The target is a DUF4440 domain-containing protein from a Rhodospirillaceae bacterium.

Target sequence: MTRRDELVTEVVDLLARYQQAIETGTRDEIQTMVHLPVGYITEDDVQMRERYPFDPVKLREVTGFHHGKSEYDVIAVDETKAHIQITATRMRADDSPIEYVSAFYILQKRDGTWKIAAFSGIRTEA

Starting antibody Fv, numbered sequentially along each chain: VH: EVQLQQSGAEVVRSGASVKLSCTASGFSLTDSIMHWVKQRPEKGLEWIGWIVPGIGTIYVPKFQGKATMTADTSSNTAYLQLSSLTSEDTAVYYCNAEGIWGYDEYDYWGQGTLVTVSA VL: DIVMTQSQKFMSTSVGDRVSITCKASQNVPYYLAWYQQKPGQSPKLMIYSNSYRHTGVPDRFTGSGSGTDFTLTISNMQSEDLADYFCQQSLSGTITFGAGTKLELK

Predicted starting complex, target first:
Amino acid sequence: MTRRDELVTEVVDLLARYQQAIETGTRDEIQTMVHLPVGYITEDDVQMRERYPFDPVKLREVTGFHHGKSEYDVIAVDETKAHIQITATRMRADDSPIEYVSAFYILQKRDGTWKIAAFSGIRTEA
Amino acid sequence: EVQLQQSGAEVVRSGASVKLSCTASGFSLTDSIMHWVKQRPEKGLEWIGWIVPGIGTIYVPKFQGKATMTADTSSNTAYLQLSSLTSEDTAVYYCNAEGIWGYDEYDYWGQGTLVTVSA
Amino acid sequence: DIVMTQSQKFMSTSVGDRVSITCKASQNVPYYLAWYQQKPGQSPKLMIYSNSYRHTGVPDRFTGSGSGTDFTLTISNMQSEDLADYFCQQSLSGTITFGAGTKLELK
Repeated sequence: MTRRDELVTEVVDLLARYQQAIETGTRDEIQTMVHLPVGYITEDDVQMRERYPFDPVKLREVTGFHHGKSEYDVIAVDETKAHIQITATRMRADDSPIEYVSAFYILQKRDGTWKIAAFSGIRTEA
Repeated sequence: EVQLQQSGAEVVRSGASVKLSCTASGFSLTDSIMHWVKQRPEKGLEWIGWIVPGIGTIYVPKFQGKATMTADTSSNTAYLQLSSLTSEDTAVYYCNAEGIWGYDEYDYWGQGTLVTVSA
Repeated sequence: DIVMTQSQKFMSTSVGDRVSITCKASQNVPYYLAWYQQKPGQSPKLMIYSNSYRHTGVPDRFTGSGSGTDFTLTISNMQSEDLADYFCQQSLSGTITFGAGTKLELK
């Protein structure tokens, strides 16, 4: 097992816990996996946010979001940073799709812990 | 500039219907939860429901059958139709947008539309 | 339905005062309490969201506090432009309800 393989395992494990928190958890739970303030790139600007910008409880309430299917592509990783492309389908309980998301995440390891430092998402309606 | 522009004041007869509009500029309705809120001086603010274009609507039970919310994403406009009008429907009606996909700082209000129901 | 109770309909105050407006929910509201300001002839303006976070552009003198069922909006060093109606709002369980409001008036 190479050092790169170990780092990939660590960052994918973080993102798996993050995706689980989006599906069944709260914003407070997600914020334990995010460096605050977090970088968030919108259509119009770049922001440093004191809170994670999405409320997963509200997302599930409003859209019927139940679960997602995600694929991870670790573009680059070293001992302190990781660049990861996530593609996901957000689905209702009956597996009908709500939307497709392509998101780029920048992770940073601080004090031995990987967390999300910045991200940008592109959404397409199903 | 971000803005919600509501249609002008309405004076309508009891028993008629009215359709109010709320047009967004500077952002897309497809990224928004659009709320409608009724305000009468003695009754305060009453939430009617929300519409998320392409996803669905929710109404408070007292407004079921009274209010109908629709949206036209091509014109970036939300609508509220009120039917079988009575004096109880005389109020200011606000549209309010918040982000589905963003942080809570995304909270825009229209200027309100006065509906006056005459006998 | 969650009932939001603001027990004081009116509060008399003076410029420079510390003012506390209270709101009580009929059941637990863990993360979805907001405070709105409304002046005559204007639409509501969001001041505090998620119990205690100031909305963009809201002065530091506005502070939201409380949890569960008991919430407080505090205005330190009250200014004349702060004279308005103040409403609490909850948005738990896909429904929104507002308090009846508290109107700040000069003594």

All structures and binding effects below are computed predictions, and experiments might show otherwise.

## Trial 1: light Tyr32Arg

Light Tyr32, in CDR-L1, was replaced by arginine. Its contacts were unknown because the starting design could not be placed reliably on the target. Predicted binding was weaker, and the tyrosine stayed. The variant's placement was also uncertain, so no contact explained the loss.

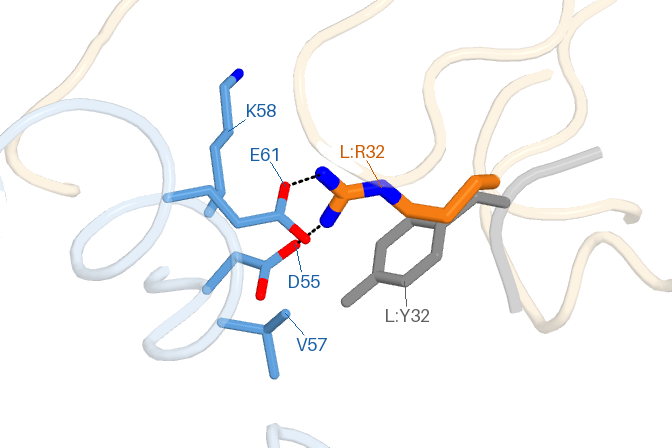
Light Tyr32Arg with target Asp55, Val57, Lys58 and Glu61, showing the old side chain in gray, the new one in orange and target residues in blue. These views use one predicted model apiece and draw its polar contacts as dashes; the text follows the consensus of the predictions, so the two can differ.

## Trial 2: light Tyr31Arg

Neighboring light Tyr31, likewise without established contacts, was changed to arginine. The model rated this variant less likely to bind than the starting design, and it was dropped. Its binding mode remained unresolved, leaving the cause open.

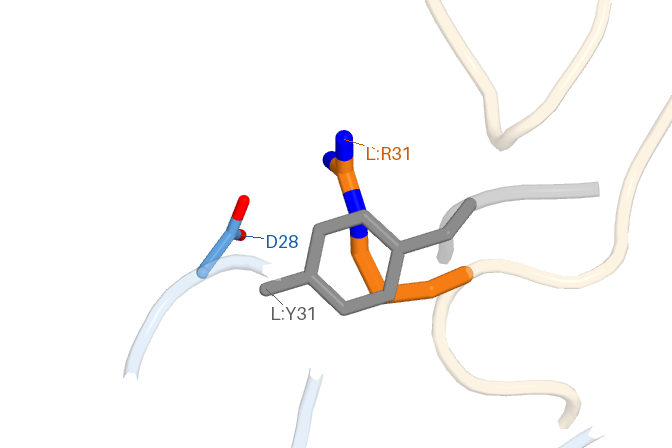
Light Tyr31Arg with target Asp28.

## Trial 3: heavy Tyr103Asp

Aspartate replaced heavy Tyr103, a CDR-H3 residue whose partners were also undefined. The mutation was expected to enhance affinity, and the variant became the best design so far. The antibody now adopted a well-defined pose, in which Asp103 formed a salt bridge with target Arg49 and packed against target Phe54. A short, negative side chain probably helped anchor the loop by pairing with the positive arginine, as neutral tyrosine could not.

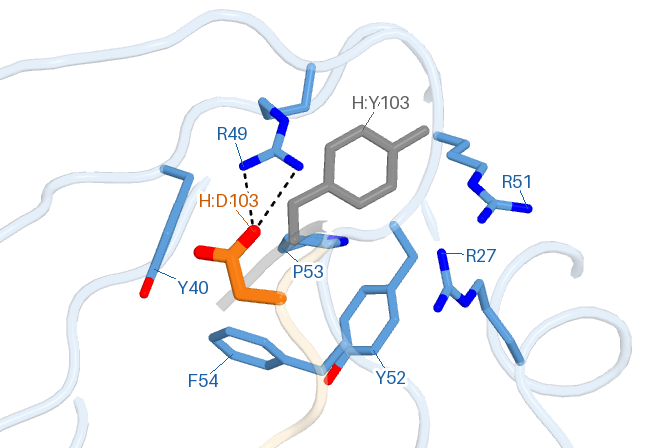
Heavy Tyr103Asp with target Arg27, Tyr40, Arg49, Arg51, Pro53 and Phe54.

## Trial 4: light Ser93Asn

Light Ser93 in CDR-L3, which only grazed target Glu61, was changed to asparagine. Predicted binding was essentially unchanged, and serine was retained. Asparagine made the same marginal contact, suggesting that its longer polar side chain found nothing useful to reach.

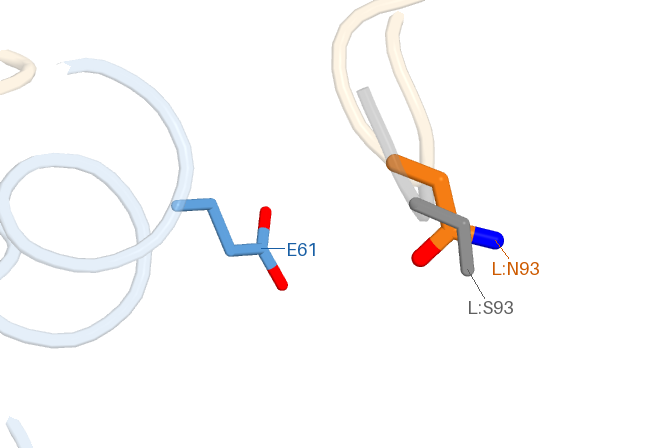
Light Ser93Asn with target Glu61.

## Trial 5: heavy Ile33Tyr

Heavy Ile33 in CDR-H1 rested against Val62 on a target helix and was mutated to tyrosine. By the model, the variant was far less likely to bind, and it was rejected. It no longer had a dependable pose. Isoleucine and valine make a compact hydrophobic pair, and the longer aromatic side chain may not have fitted the same space.

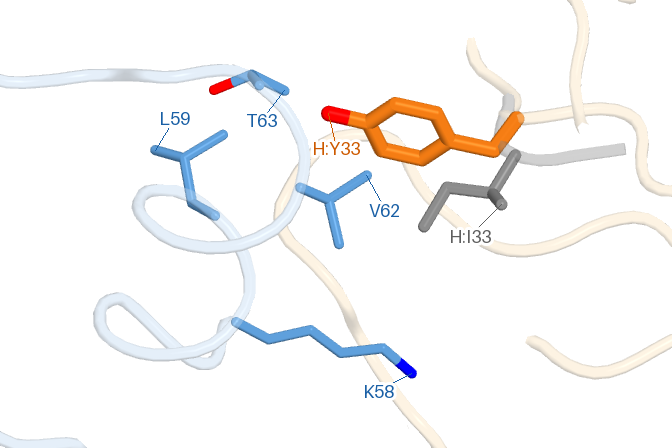
Heavy Ile33Tyr with target Lys58, Leu59, Val62 and Thr63.

## Trial 6: light Gly94Asp

Aspartate was introduced at light Gly94, a CDR-L3 residue in faint contact with target Glu61. No appreciable change in affinity was expected, so glycine remained. The aspartate made no persistent contact with the target, which probably left its charge with little influence.

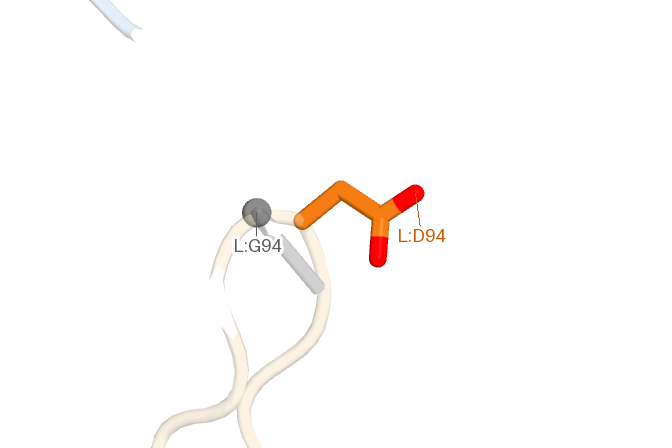
Light Gly94Asp, with no target residue close enough to be drawn.

## Trial 7: heavy Asp103Arg

Heavy Asp103, which paired with target Arg49 and lay against target Phe54, was changed to arginine. Predicted binding was much weaker than for the best design so far, which kept its aspartate. The variant could not be positioned with confidence. Reversing the charge probably exchanged attraction to Arg49 for repulsion, while also adding bulk.

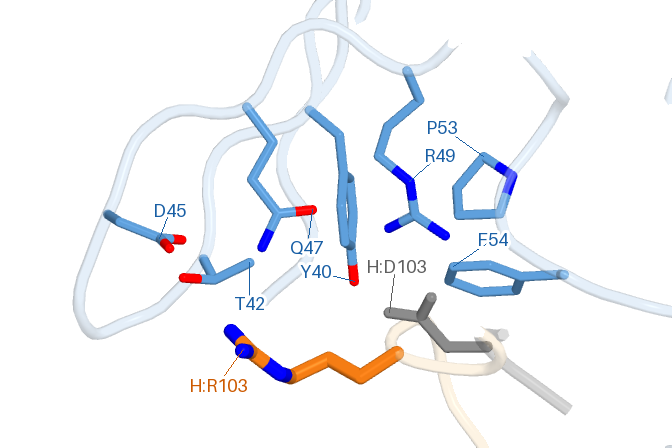
Heavy Asp103Arg with target Tyr40, Asp45, Arg49, Pro53 and Phe54.

## Trial 8: heavy Gly102Thr

Heavy Gly102 in CDR-H3 lightly brushed target Arg27, Pro53, Phe54, Asp55 and Lys58. Its replacement by threonine was expected to reduce affinity and was not kept.

Thr102 packed against target Phe54, but the surrounding contacts changed. Heavy Asp103 switched its salt bridge from target Arg49 to Arg27, and heavy Trp101 lost its hydrogen bonds to target Asp55 and Glu99. New contacts, from heavy Gly99 to target Lys58 and from Trp101 to target Thr63, apparently did not compensate. The loop probably needed glycine's small size or flexibility here.

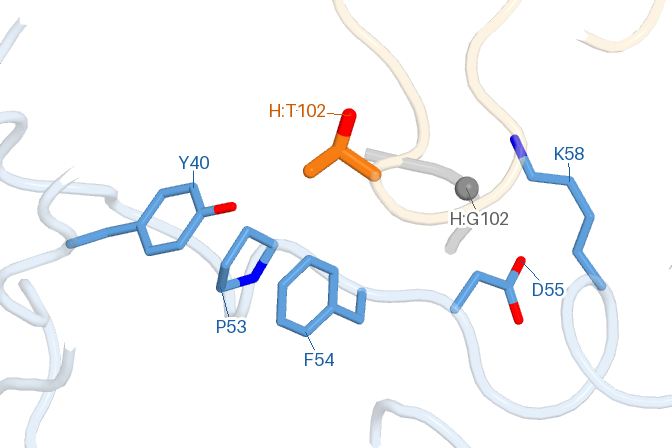
Heavy Gly102Thr with target Tyr40, Pro53, Phe54, Asp55 and Lys58.

## Trial 9: heavy Asp103Ser

Serine was substituted for heavy Asp103, the partner of target Arg49 and Phe54. The model judged the variant less likely to bind, and aspartate stayed.

Ser103 made only glancing contact with target Arg49 and Pro53. Heavy Asp104 took over the salt bridge to Arg49 but gave up its own to target Arg51. Heavy Trp101 lost its hydrogen bonds to target Asp55 and Glu99, while the light Gly94 backbone gained one to target Glu61. A small polar residue thus seemed to preserve a pose without replacing the missing charge.

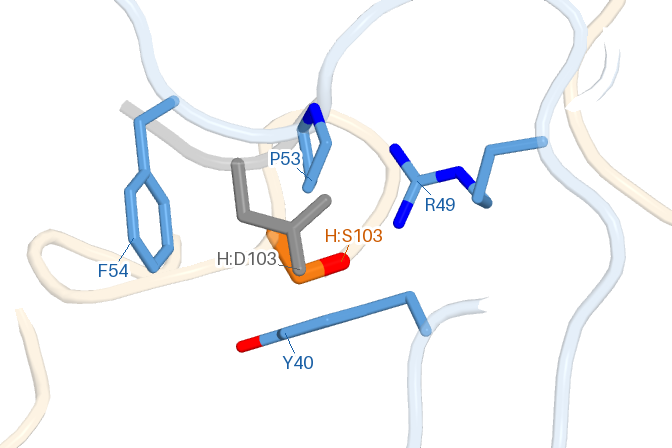
Heavy Asp103Ser with target Tyr40, Arg49, Pro53 and Phe54.

## Trial 10: heavy Asp103Met

Heavy Asp103, with its salt bridge to target Arg49 and packing on target Phe54, was mutated to methionine. A large reduction in affinity was expected, and the mutation was discarded. No reliable pose emerged. Tyrosine, arginine and methionine had all left the pose unresolved, whereas serine had not, suggesting that this position favored a short side chain as well as a negative charge.

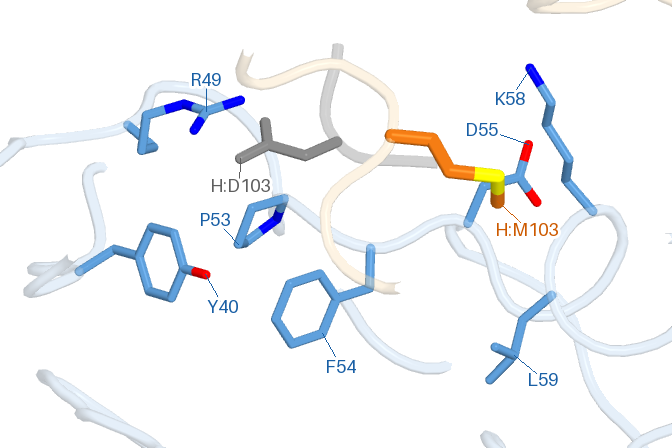
Heavy Asp103Met with target Tyr40, Arg49, Pro53, Phe54 and Asp55.

## Trial 11: heavy Trp101Glu

Glutamate replaced heavy Trp101 in CDR-H3. The tryptophan had packed against target Ile22, Phe54, Leu59 and Arg90, hydrogen-bonded to target Glu99, and made a backbone-to-backbone hydrogen bond with target Asp55. Predicted binding was stronger, making this the best design so far, with Asp103 carried along.

Glu101 kept the Phe54 contact and the backbone bond to Asp55. It also formed salt bridges with target Arg90 and Arg123 and packed against the latter. Pairing with these arginines apparently outweighed both the lost hydrophobic contacts and the proximity of the like-charged target Glu99.

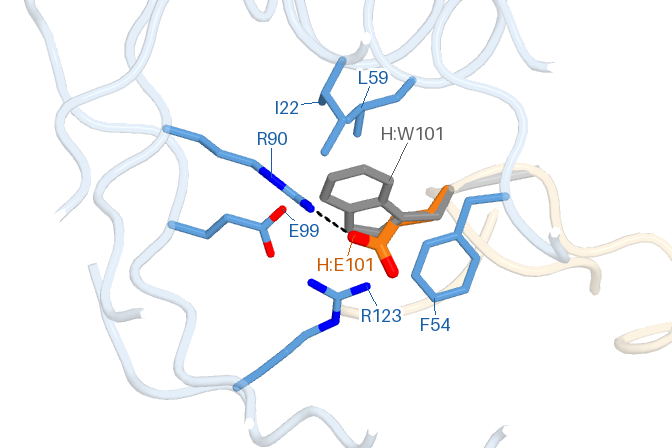
Heavy Trp101Glu with target Ile22, Phe54, Leu59, Arg90, Glu99 and Arg123.

## Trial 12: heavy Gly99His

Heavy Gly99 in CDR-H3 had no lasting contact with the target and was changed to histidine. By the model, the variant was more likely to bind, and it became the best design so far. His99 packed against target Phe54, and heavy Glu101 no longer lay close to target Glu99. The added ring contact, the relief of charge repulsion, or both could account for the gain.

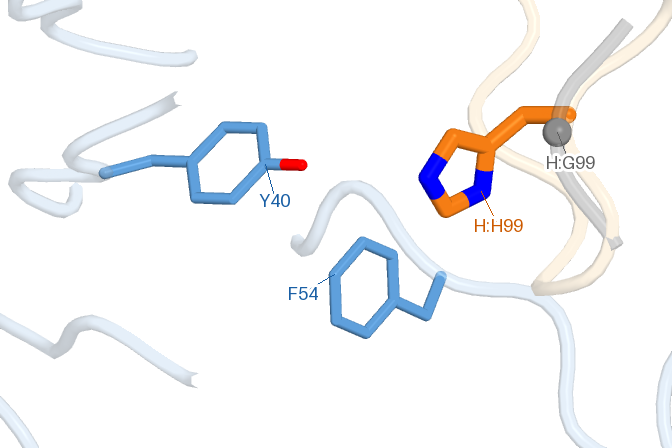
Heavy Gly99His with target Tyr40 and Phe54.

## Trial 13: heavy Gly102Arg

Heavy Gly102, whose backbone now hydrogen-bonded to target Arg27, was mutated to arginine. Predicted binding became far weaker, so glycine was retained.

Arg102 hydrogen-bonded to target Tyr40 and packed against Tyr40, Pro53 and Phe54, but the antibody shifted. Heavy His99, Ile100 and Glu101 gained contacts with target Lys58, Val62 and Leu59, respectively. Meanwhile, His99 left target Phe54, Glu101 stopped packing on target Arg123, and heavy Asp103 lost its salt bridge to target Arg49. Making room for the side chain probably cost more than the new contacts returned.

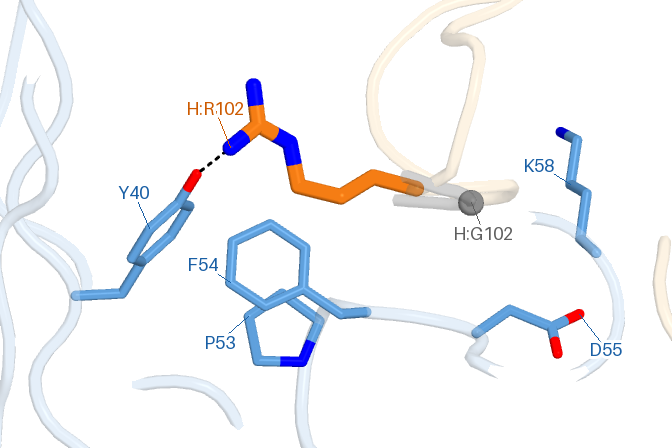
Heavy Gly102Arg with target Tyr40, Pro53, Phe54, Asp55 and Lys58.

## Trial 14: light Ser93Thr

Threonine replaced light Ser93, which still skimmed target Glu61. The variant was about as likely to bind, by the model, and was not adopted. Thr93 touched Glu61 just as lightly, and elsewhere heavy Glu1 came near the like-charged target Asp44. As with asparagine, the position seemed too peripheral for a modest polar change to matter.

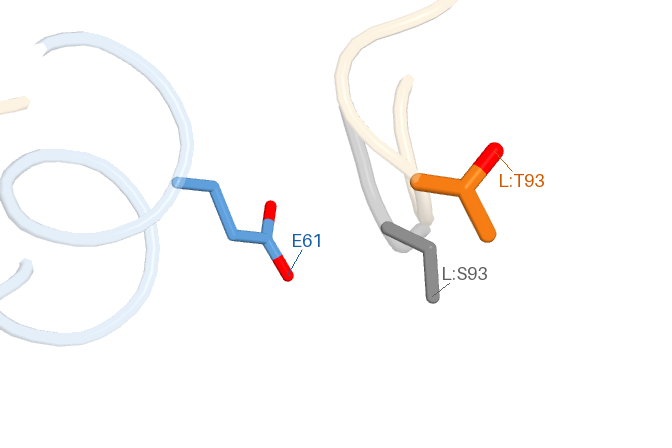
Light Ser93Thr with target Glu61.

## Trial 15: heavy Gly102Leu

Leucine was placed at heavy Gly102, the backbone partner of target Arg27. This was expected to reduce affinity sharply, and the best design so far stood.

Leu102 packed against target Tyr40, Pro53 and Phe54, and the pose moved. Heavy Asp103 traded target Arg49 for Arg27 and Arg51. Heavy His99 lost target Phe54, while heavy Glu101 lost its packing on target Arg123 and approached target Glu99. Polar, positive and hydrophobic replacements had all broken the pairing of Asp103 with Arg49, suggesting that the problem was having a side chain here at all.

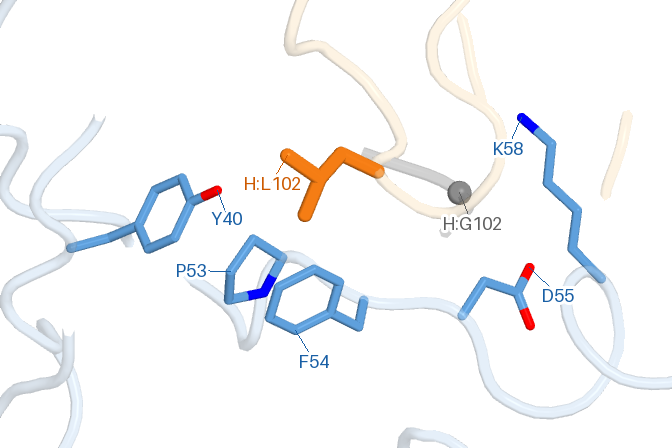
Heavy Gly102Leu with target Tyr40, Pro53, Phe54, Asp55 and Lys58.

## Trial 16: light Tyr31Asp

Light Tyr31, which had no consistent target contact, was changed to aspartate. Predicted binding stayed about level, and tyrosine was kept. Aspartate did not engage the target either, so the position probably lay outside the working interface. This left the earlier loss with arginine, in the starting design, unexplained.

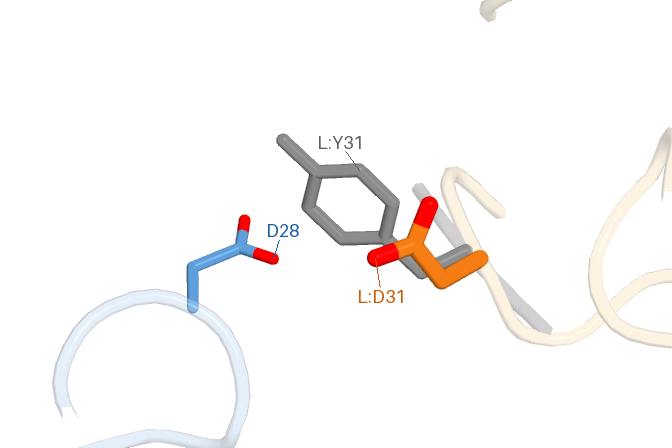
Light Tyr31Asp with target Asp28.

## Trial 17: heavy Glu105Trp

Heavy Glu105 in CDR-H3 packed against target Arg49 and was mutated to tryptophan. The model made the variant much less likely to bind, and it was rejected. Its pose was no longer well defined. The large ring may have crowded Arg49, or removing a negative charge beside this arginine may have been costly.

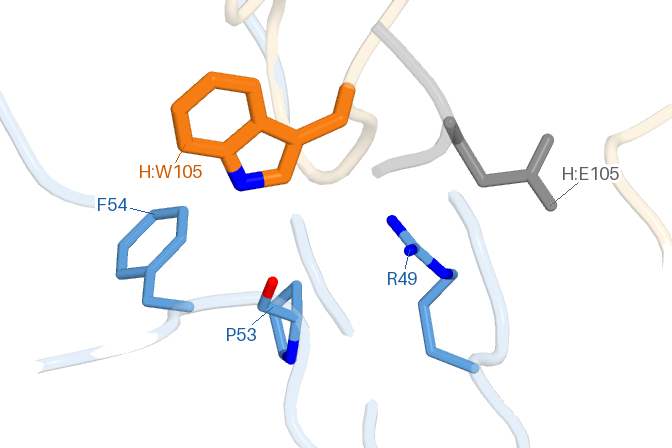
Heavy Glu105Trp, laid onto the earlier design's pose, with target Arg49, Pro53 and Phe54.

## The final design

The best design overall came from trial 12 and carried heavy Gly99His, Trp101Glu and Tyr103Asp, with the light chain unchanged. Its predicted binding was far stronger than that of the starting design, and its interface was modelled with confidence.

Final sequence: VH: EVQLQQSGAEVVRSGASVKLSCTASGFSLTDSIMHWVKQRPEKGLEWIGWIVPGIGTIYVPKFQGKATMTADTSSNTAYLQLSSLTSEDTAVYYCNAEHIEGDDEYDYWGQGTLVTVSA VL: DIVMTQSQKFMSTSVGDRVSITCKASQNVPYYLAWYQQKPGQSPKLMIYSNSYRHTGVPDRFTGSGSGTDFTLTISNMQSEDLADYFCQQSLSGTITFGAGTKLELK

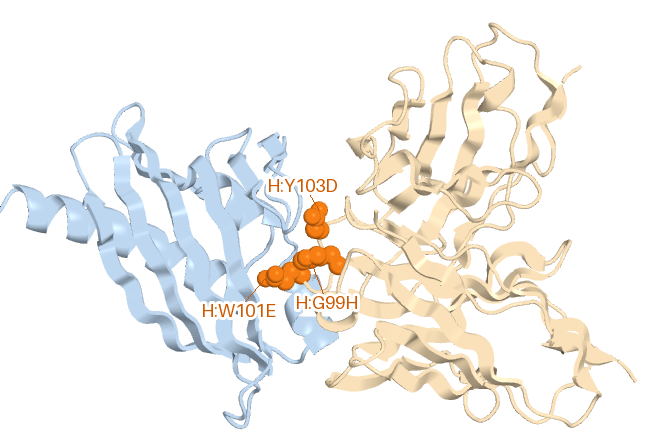
The whole final complex, with the target in pale blue, the binder in pale orange and side chains that differ from the start as orange spheres.

## What the target wants

The predictions favored an acidic CDR-H3 that met the target's positive charges around Phe54. Heavy Asp103 paired with target Arg49, where a short, negative side chain did best, and heavy Glu101 paired with target Arg90 while its backbone bonded to target Asp55. Both packed against Phe54, as did the ring of heavy His99. Between them, glycine was preferred at heavy position 102, its backbone bonding to target Arg27. Heavy Glu105 lay against Arg49. Further salt bridges, not tested by mutation, joined heavy Asp104 to target Arg27 and Arg51, heavy Glu98 to target Lys58, and heavy Asp31 to target Arg123.

The target's helical Val62 and Thr63 were met by hydrophobic side chains: heavy Ile33 and Trp50 on the former, and heavy Ile55 and Ile100 on the latter. The light chain contributed less, with Tyr32 hydrogen-bonding to target Asp55, and Ser50 and Tyr53 contacting target Arg51. Light positions 93 and 94 offered no gain from the changes tried, nor did light position 31.

The predictions argued against adding a side chain at heavy 102, removing or reversing the charge at heavy 103, placing a bulky aromatic residue at heavy 33 or 105, and introducing arginine at light 31 or 32, although those arginines were tried only before a pose was established. Extra contacts were not favored when they displaced the loop from its existing charge pairs.